The target was the antitoxin VbhA domain-containing protein from Pyrodictiaceae, possibly a single domain of it.

Target sequence: MRPWADPMARGIHPDPAVERAVREVRAVRERIGALLTLARRARAAGRGDEAERILDDFFEGRIGYETARKKLERLAEC

Starting nanobody binder, numbered sequentially: QVQLVESGGGLVQPGGSLRLSCAASGITSSIDYAGWYRQAPGKQRELVARSTRRGNTNYADSVKGRFTISRDNDKSTVYLQMNSLKPEDTAVYYCNILAVDRRRLTMDNSWGQGTQVTVSS

Modelled complex:
Amino acid sequence: MRPWADPMARGIHPDPAVERAVREVRAVRERIGALLTLARRARAAGRGDEAERILDDFFEGRIGYETARKKLERLAEC
Amino acid sequence: QVQLVESGGGLVQPGGSLRLSCAASGITSSIDYAGWYRQAPGKQRELVARSTRRGNTNYADSVKGRFTISRDNDKSTVYLQMNSLKPEDTAVYYCNILAVDRRRLTMDNSWGQGTQVTVSS
Repeated sequence: MRPWADPMARGIHPDPAVERAVREVRAVRERIGALLTLARRARAAGRGDEAERILDDFFEGRIGYETARKKLERLAEC
Repeated sequence: QVQLVESGGGLVQPGGSLRLSCAASGITSSIDYAGWYRQAPGKQRELVARSTRRGNTNYADSVKGRFTISRDNDKSTVYLQMNSLKPEDTAVYYCNILAVDRRRLTMDNSWGQGTQVTVSS
């Protein structure tokens, strides 16, 4: 955690406009991280090529996060 | 790891223009998200502009119509064109980049070290 003591340390501050922007970046990072975790599991299960296509669909904007997540979850099931 | 270097800052008179650059090295994939932030002395870091890989952009109300974010994916570089500069634009400007390596299935989210922009007569 990086509290308020060093503004140069990539700190996050409670200003409403800054808070909204930080929340958006955090949400994007969390969603992408979750999709990558599922894709790694699908690859380990032998379905890496399909997982890669689903990721491409998501990054190109053809499908949304929830659709990508559900598709990757099915591929990652053992 | 991705390393970011901002450049292009400096001292400029009100009404002037500057173009900031954020060069990313160590990237093995495309830039999926890029943002410019600024922090003035005694103030909080704020979003100035952001862009996604598909080209969707958003701007802070205070800079709309004056600033333009762009990028050159071949050079792994993100730009901020700043026109009609005002004293309140004085700040250290930072870039933030999120890059996904789809082959390794990894993500890097990195901040630059900042470039000073000073708008003063």

All structures and binding outcomes here were computed, and none was measured experimentally.

The first step was N58E, at a binder CDR2 position with no steady target contact. The predicted verdict was improved binding, and the variant became the template for further swaps. Binder Y37 and Q44 now met target A21 and V18, respectively, but E58 itself had no steady partner, leaving the gain without a direct explanation.

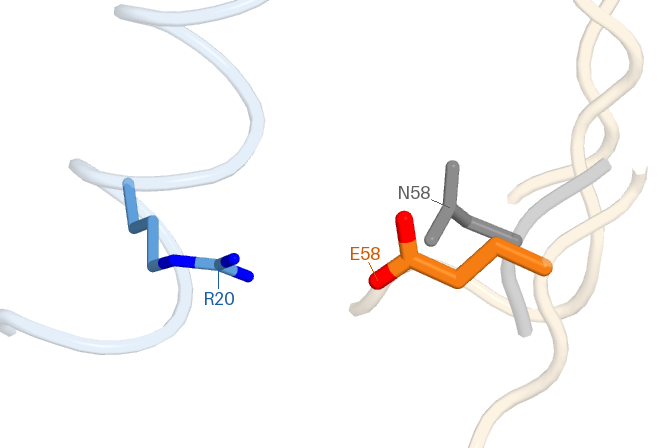
N58E near target R20, with the old side chain gray, the new one orange and target residues blue. Each close-up shows one of several predicted models, with close polar atoms joined by dashes; the text goes by what most predictions agree on, which may be fewer bonds.

Step 2 combined D32W and Y33F in CDR1 with M107V in CDR3. Binder D32 had touched target F59, Y33 target V28 and I32, and M107 target R29 and I32. Together the swaps shifted predicted binding favorably and were carried forward. In an altered pose, W32 lay against target V28, I32, F58 and F59, F33 met target E24, V25 and V28, and V107 added target L36. Better nonpolar coverage probably helped, though no swap could be credited alone.

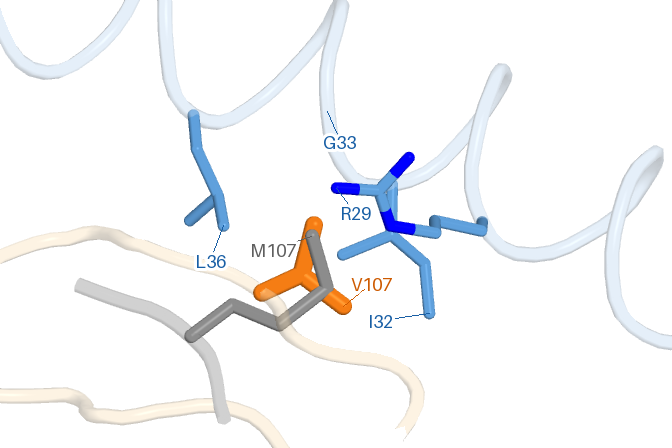
M107V with target R29, I32, G33 and L36.

Step 3 paired L98V and L105I in CDR3. Binder L98 had rested on target V25, V28 and R29, while L105 lay among target L36, A39, R40 and R43 and made a backbone hydrogen bond to R40. Predicted affinity was greatly reduced, and the template stayed. The binder moved, V98 kept only target V25, and I105 merely grazed target I32. Branching next to the backbone may have suited these sites poorly.

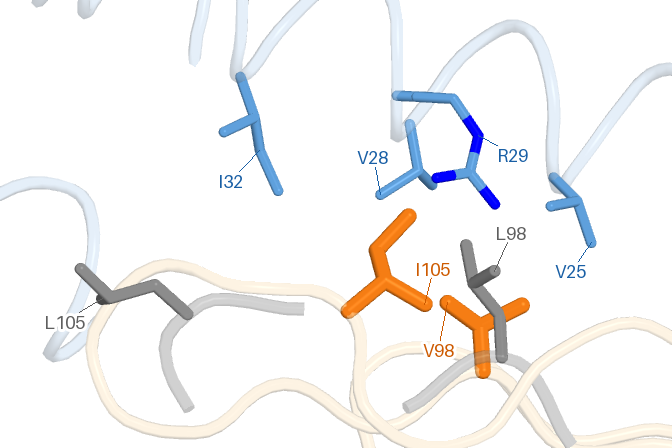
L105I and L98V with target V25, V28, R29 and I32, the old binder overlaid on the new pose.

Step 4 joined F33Y, at the binder ring facing target E24, V25 and V28, with L105V, at the leucine beside target L36, A39, R40 and R43. The variant was predicted to bind far worse and was dropped. Y33 lost target E24, V105 reached only target L36 and R40, and the backbone hydrogen bonds to target R40 and R43 disappeared. Valine may have been too short to anchor the loop.

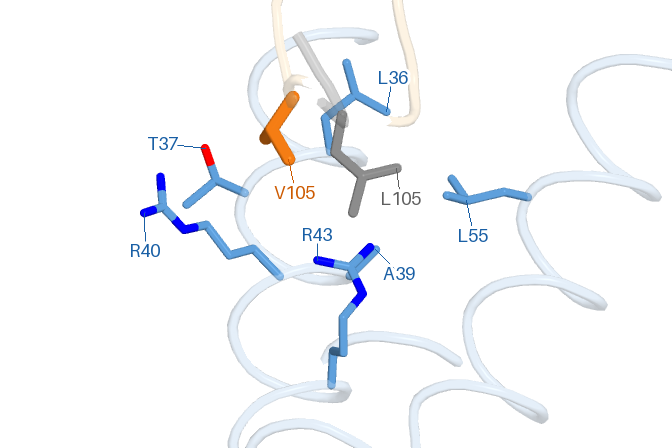
L105V with target L36, T37, A39, R40, R43 and L55.

Step 5 made W32L and R102F. Binder W32 had covered target V28, I32, F58 and F59, and R102, in CDR3, had touched target F59 and formed a salt bridge with target D56. The modelled complex was likely tighter, and this variant became the template. L32 touched only target I32, and F102 only target F59. Ring-on-ring packing may have helped, but the shrinking contacts did not explain the gain.

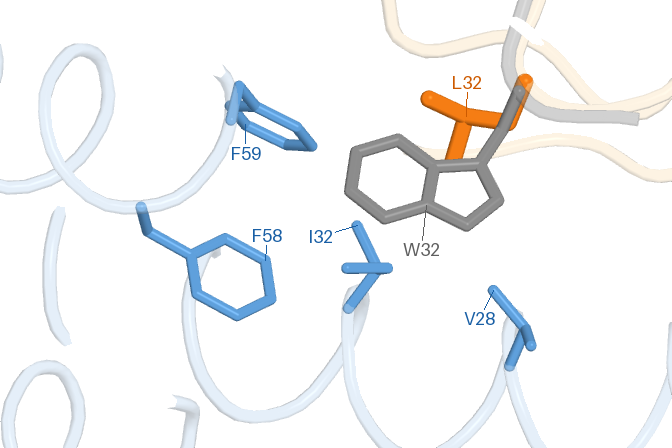
W32L with target V28, I32, F58 and F59.

Step 6 tested R54N, at a binder CDR2 residue lacking a steady partner. Introducing it kept predicted affinity about level, so the template stayed. N54 also made no lasting contact, suggesting that this side chain contributed little.

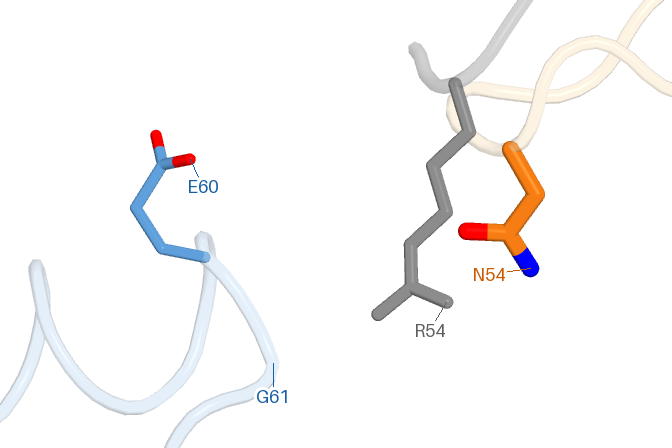
R54N near target E60 and G61.

Step 7 combined L98F, R104E and L105F. Binder L98 had touched target V25, V28 and R29, R104 had grazed target R40, and L105 had occupied the target site formed by L36, A39, R40 and R43. The predicted verdict was sharply reduced binding, and the swaps were discarded. F98 kept the same partners and E104 only brushed target R40 and R43, while F105 left target L36 and reached A51, E52 and L55. The larger rings may have fitted poorly, and binder E46 also approached the like-charged target D15.

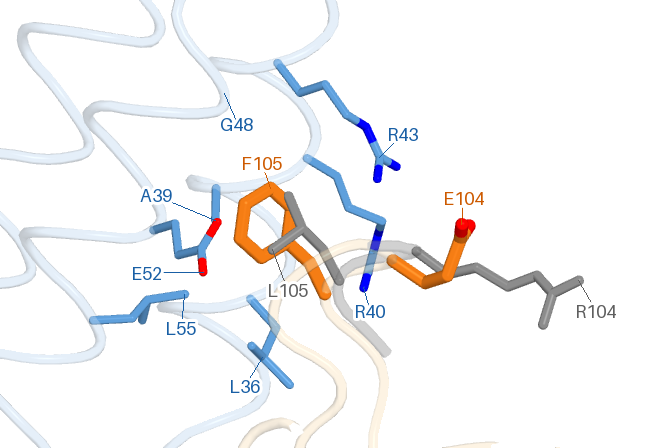
L105F and R104E with target L36, A39, R40, R43, G48, E52 and L55.

Step 8 isolated F33Y, at the ring resting on target E24, V25 and V28. Placed in the template, it left predicted binding about where it was and was not adopted. Y33 retained target E24 and V25 but lost V28. The hydroxyl seemed tolerable, pointing to L105V as the likelier problem in step 4.

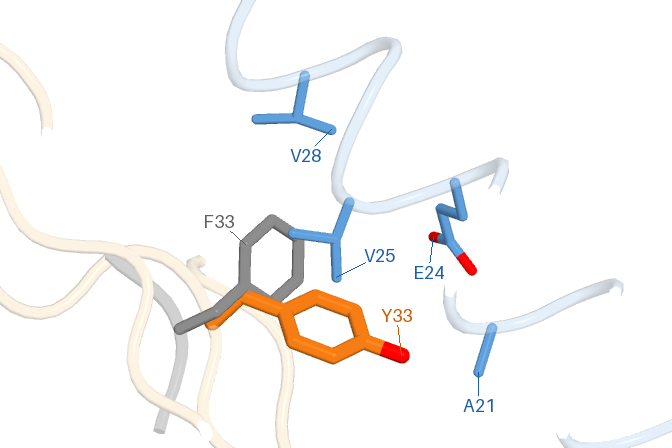
F33Y with target A21, E24, V25 and V28.

Step 9 paired F33Y with L105F, changing the binder residues that met target E24, V25 and V28 and target L36, A39, R40 and R43, respectively. Predicted affinity was reduced, and the template stayed. Y33 held only target V25, while F105 kept the leucine's partners and added target E52 and L55. Since F33Y alone had been neutral, suspicion fell on L105F.

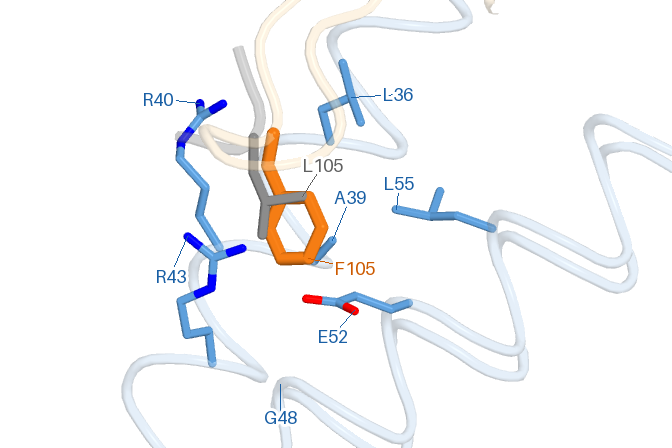
L105F with target L36, A39, R40, R43, G48, E52 and L55.

Step 10 made R53K, L98Y and L105I. Binder R53, in CDR2, had hydrogen-bonded to the backbone of target F59, L98 had touched target V25, V28 and R29, and L105 target L36, A39, R40 and R43. The variant was expected to bind far worse and was set aside. K53 formed a salt bridge with target E60 and I105 kept the leucine's contacts, but Y98 retained only target V25, and binder L32 lost target I32. Poorer packing on this nonpolar patch was a plausible cause.

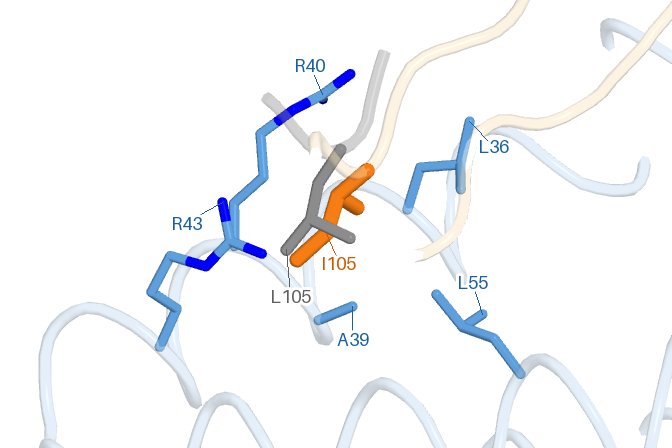
L105I with target L36, A39, R40, R43 and L55.

Step 11 combined L32K and L98M, replacing the leucines on target I32 and on target V25, V28 and R29. The modelled complex was likely much looser, so the template stayed. M98 kept its partners, K32 traded target I32 for F59, and binder R53 lost its hydrogen bond. A charge beside nonpolar residues may have been costly, although the flexible methionine could also have contributed.

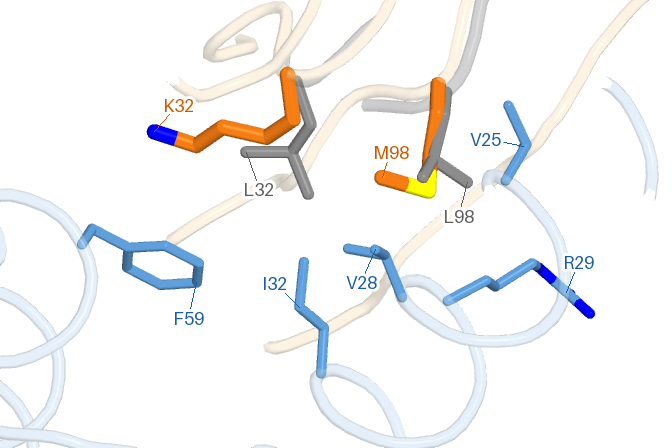
L98M and L32K with target V25, V28, R29, I32 and F59.

Step 12 made R50F in CDR2 and D108Y in CDR3. Binder R50 had touched target A21 and formed a salt bridge with target E24, whereas D108 had no steady partner. Introducing the pair greatly lowered predicted affinity, and neither was kept. In a shifted pose, F50 met target W4, A21 and V25, Y108 stayed unengaged, and binder L98 lost target V25 and V28. The missing salt bridge may have helped to position the binder.

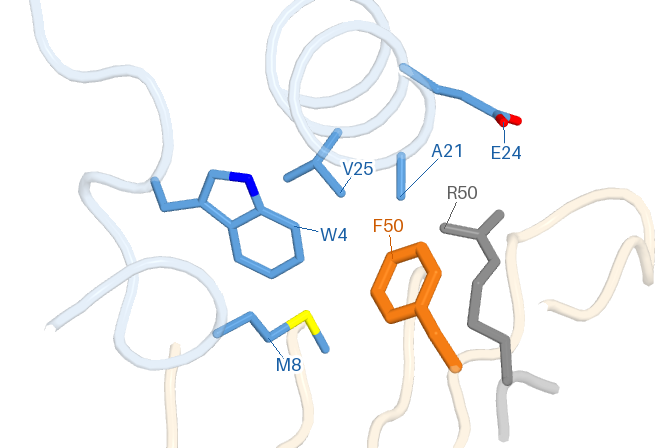
R50F with target W4, M8, A21, E24 and V25.

Step 13 combined L32D, L105F and V107N. Binder L32 had touched target I32, L105 target L36, A39, R40 and R43, and V107 target R29, I32 and L36. The predicted verdict was much weaker binding, and the template stayed. D32 lay against target I32 and F59, F105 again reached target E52 and L55, and N107 hydrogen-bonded to target R29 but lost target I32. The new bonds probably did not repay placing polar groups on a nonpolar surface.

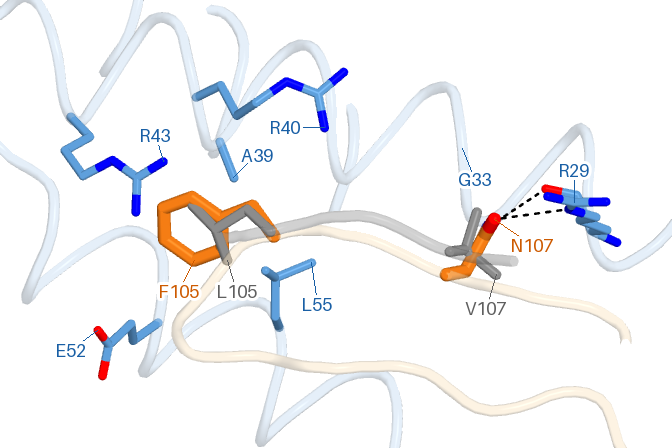
L105F and V107N with target R29, G33, A39, R40, R43, E52 and L55.

Step 14 isolated R53K, at the arginine bonded to the backbone of target F59. The swap left predicted binding essentially unmoved and was not retained. K53 only grazed that residue, so the hydrogen bond appeared dispensable.

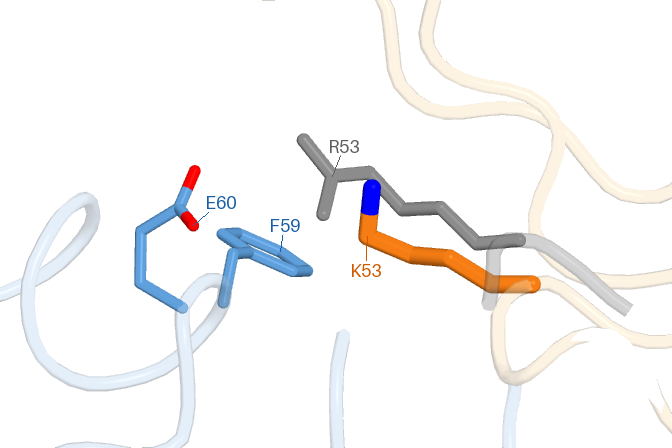
R53K with target F59 and E60.

Step 15 tested L32I, at the binder leucine touching target I32. Predicted affinity was about unchanged, and the template stayed. The new isoleucine met target I32 and F59, and binder W111 gained contacts with target D6 and M8, without evident benefit. The two similarly nonpolar isomers seemed interchangeable here.

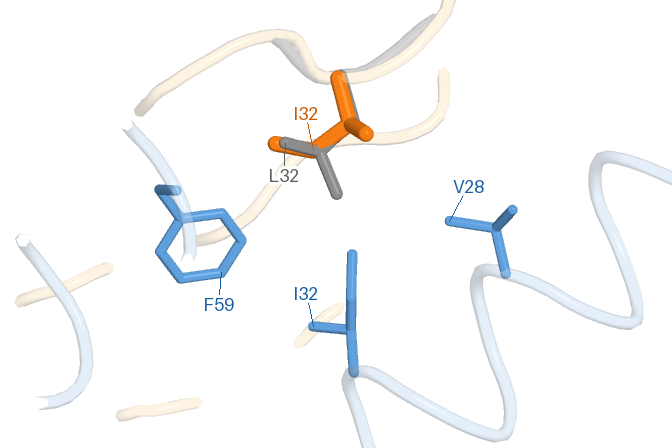
L32I with target V28, I32 and F59.

Step 16 isolated L105F, at the leucine among target L36, A39, R40 and R43. The variant was predicted to bind worse and was dropped. F105 kept those partners and added target A51, E52 and L55, while binder L32 lost target I32. The ring was perhaps too bulky to let the rest of the binder settle, despite its wider reach.

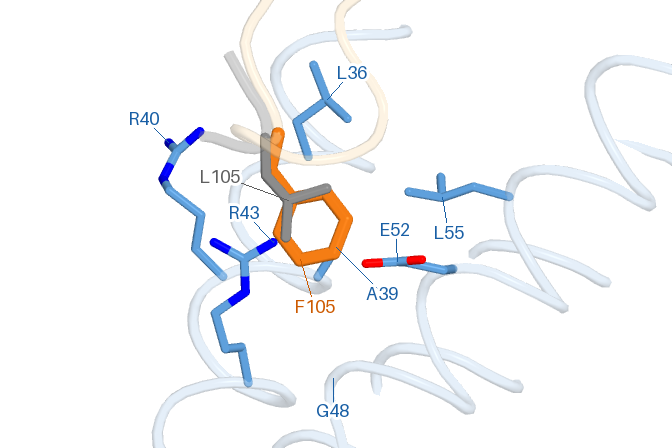
L105F with target L36, A39, R40, R43, G48, E52 and L55.

Step 17 made L32V, shortening the binder side chain on target I32. The modelled complex was likely about as tight as the template's, and leucine stayed. V32 preserved the contact, suggesting that a small aliphatic group sufficed.

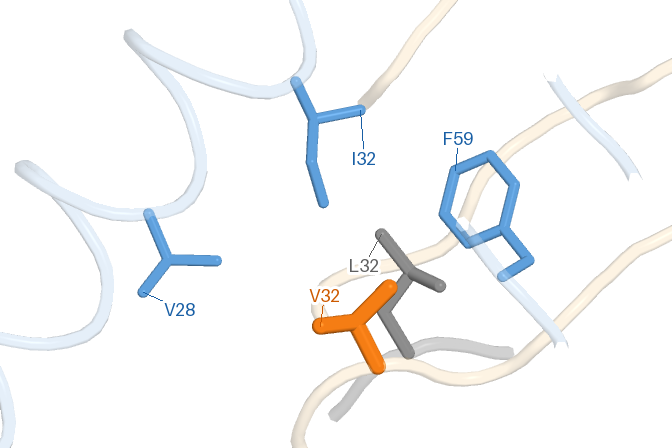
L32V with target V28, I32 and F59.

Step 18 paired F102T and N109K in CDR3. Binder F102 had rested on target F59, and N109 had brushed target V25 and R29. Introducing them lowered predicted affinity, so the template stayed. T102 touched target L55 and F59 and hydrogen-bonded to target D56, K109 remained marginal, and binder L32 lost target I32. Either the lost ring or a positive charge near target R29 could have been responsible.

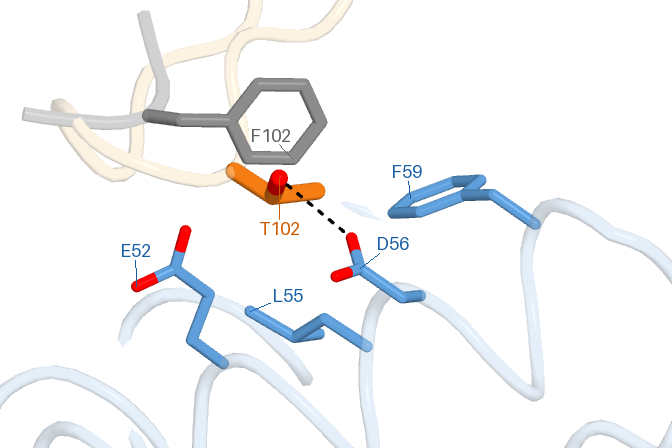
F102T with target E52, L55, D56 and F59.

Step 19 tested R50V, replacing the arginine that touched target A21 and paired with target E24. The predicted verdict was reduced binding, and the swap was not kept. The pose shifted, V50 only grazed target V18 and A21, and binder F33 lost target E24 and V28. As with R50F, removing the salt bridge appeared to unseat the binder.

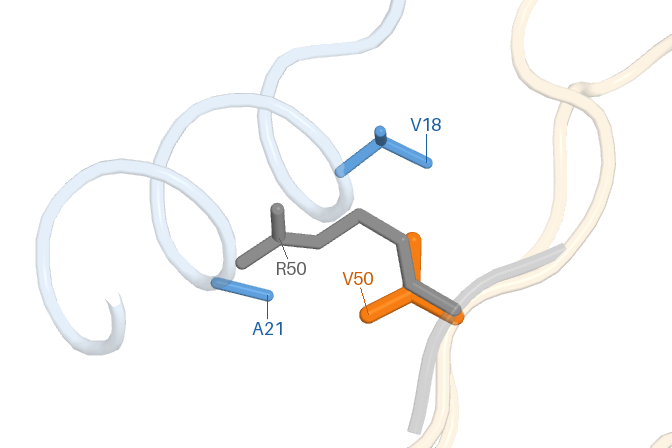
R50V with target V18 and A21, the old binder overlaid on the new pose.

The best design was the template from step 5, carrying D32L, Y33F, N58E, R102F and M107V. It was predicted to bind far better than the starting nanobody, with a confidently modelled interface.

Final sequence: QVQLVESGGGLVQPGGSLRLSCAASGITSSILFAGWYRQAPGKQRELVARSTRRGNTEYADSVKGRFTISRDNDKSTVYLQMNSLKPEDTAVYYCNILAVDFRRLTVDNSWGQGTQVTVSS

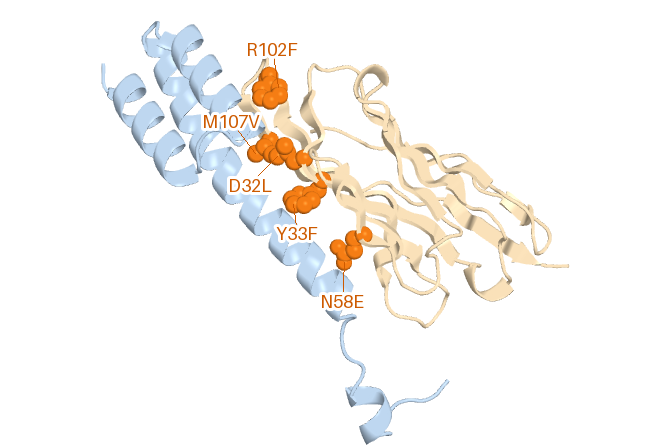
The final complex, with the target pale blue, the binder pale orange and side chains differing from the start as orange spheres.

Overall, the predictions favored nonpolar coverage of the target's helical surface, flanked by charge pairs. Binder F33, L98, V100, F102 and V107 covered target V25, V28, R29, I32, L36 and F59, while binder R50 paired with target E24 and, in the final model, binder E58 with target R20. Binder L105 filled the site at target L36, A39, R40 and R43, supported by backbone hydrogen bonds from binder residues 103 and 105.

The clearest preferences were for arginine at binder position 50 and leucine at 105. Leucine also appeared preferable at 98, as did phenylalanine at 102 and valine at 107, although these were never varied alone. Position 32 accepted leucine, isoleucine or valine, position 33 accepted phenylalanine or tyrosine, and 53 and 54 tolerated the swaps tried. The predictions argued against losing the salt bridge to target E24, against enlarging position 105 and, less directly, against valine or isoleucine there and polar or charged groups beside target I32. Additional contacts alone did not signal better predicted binding.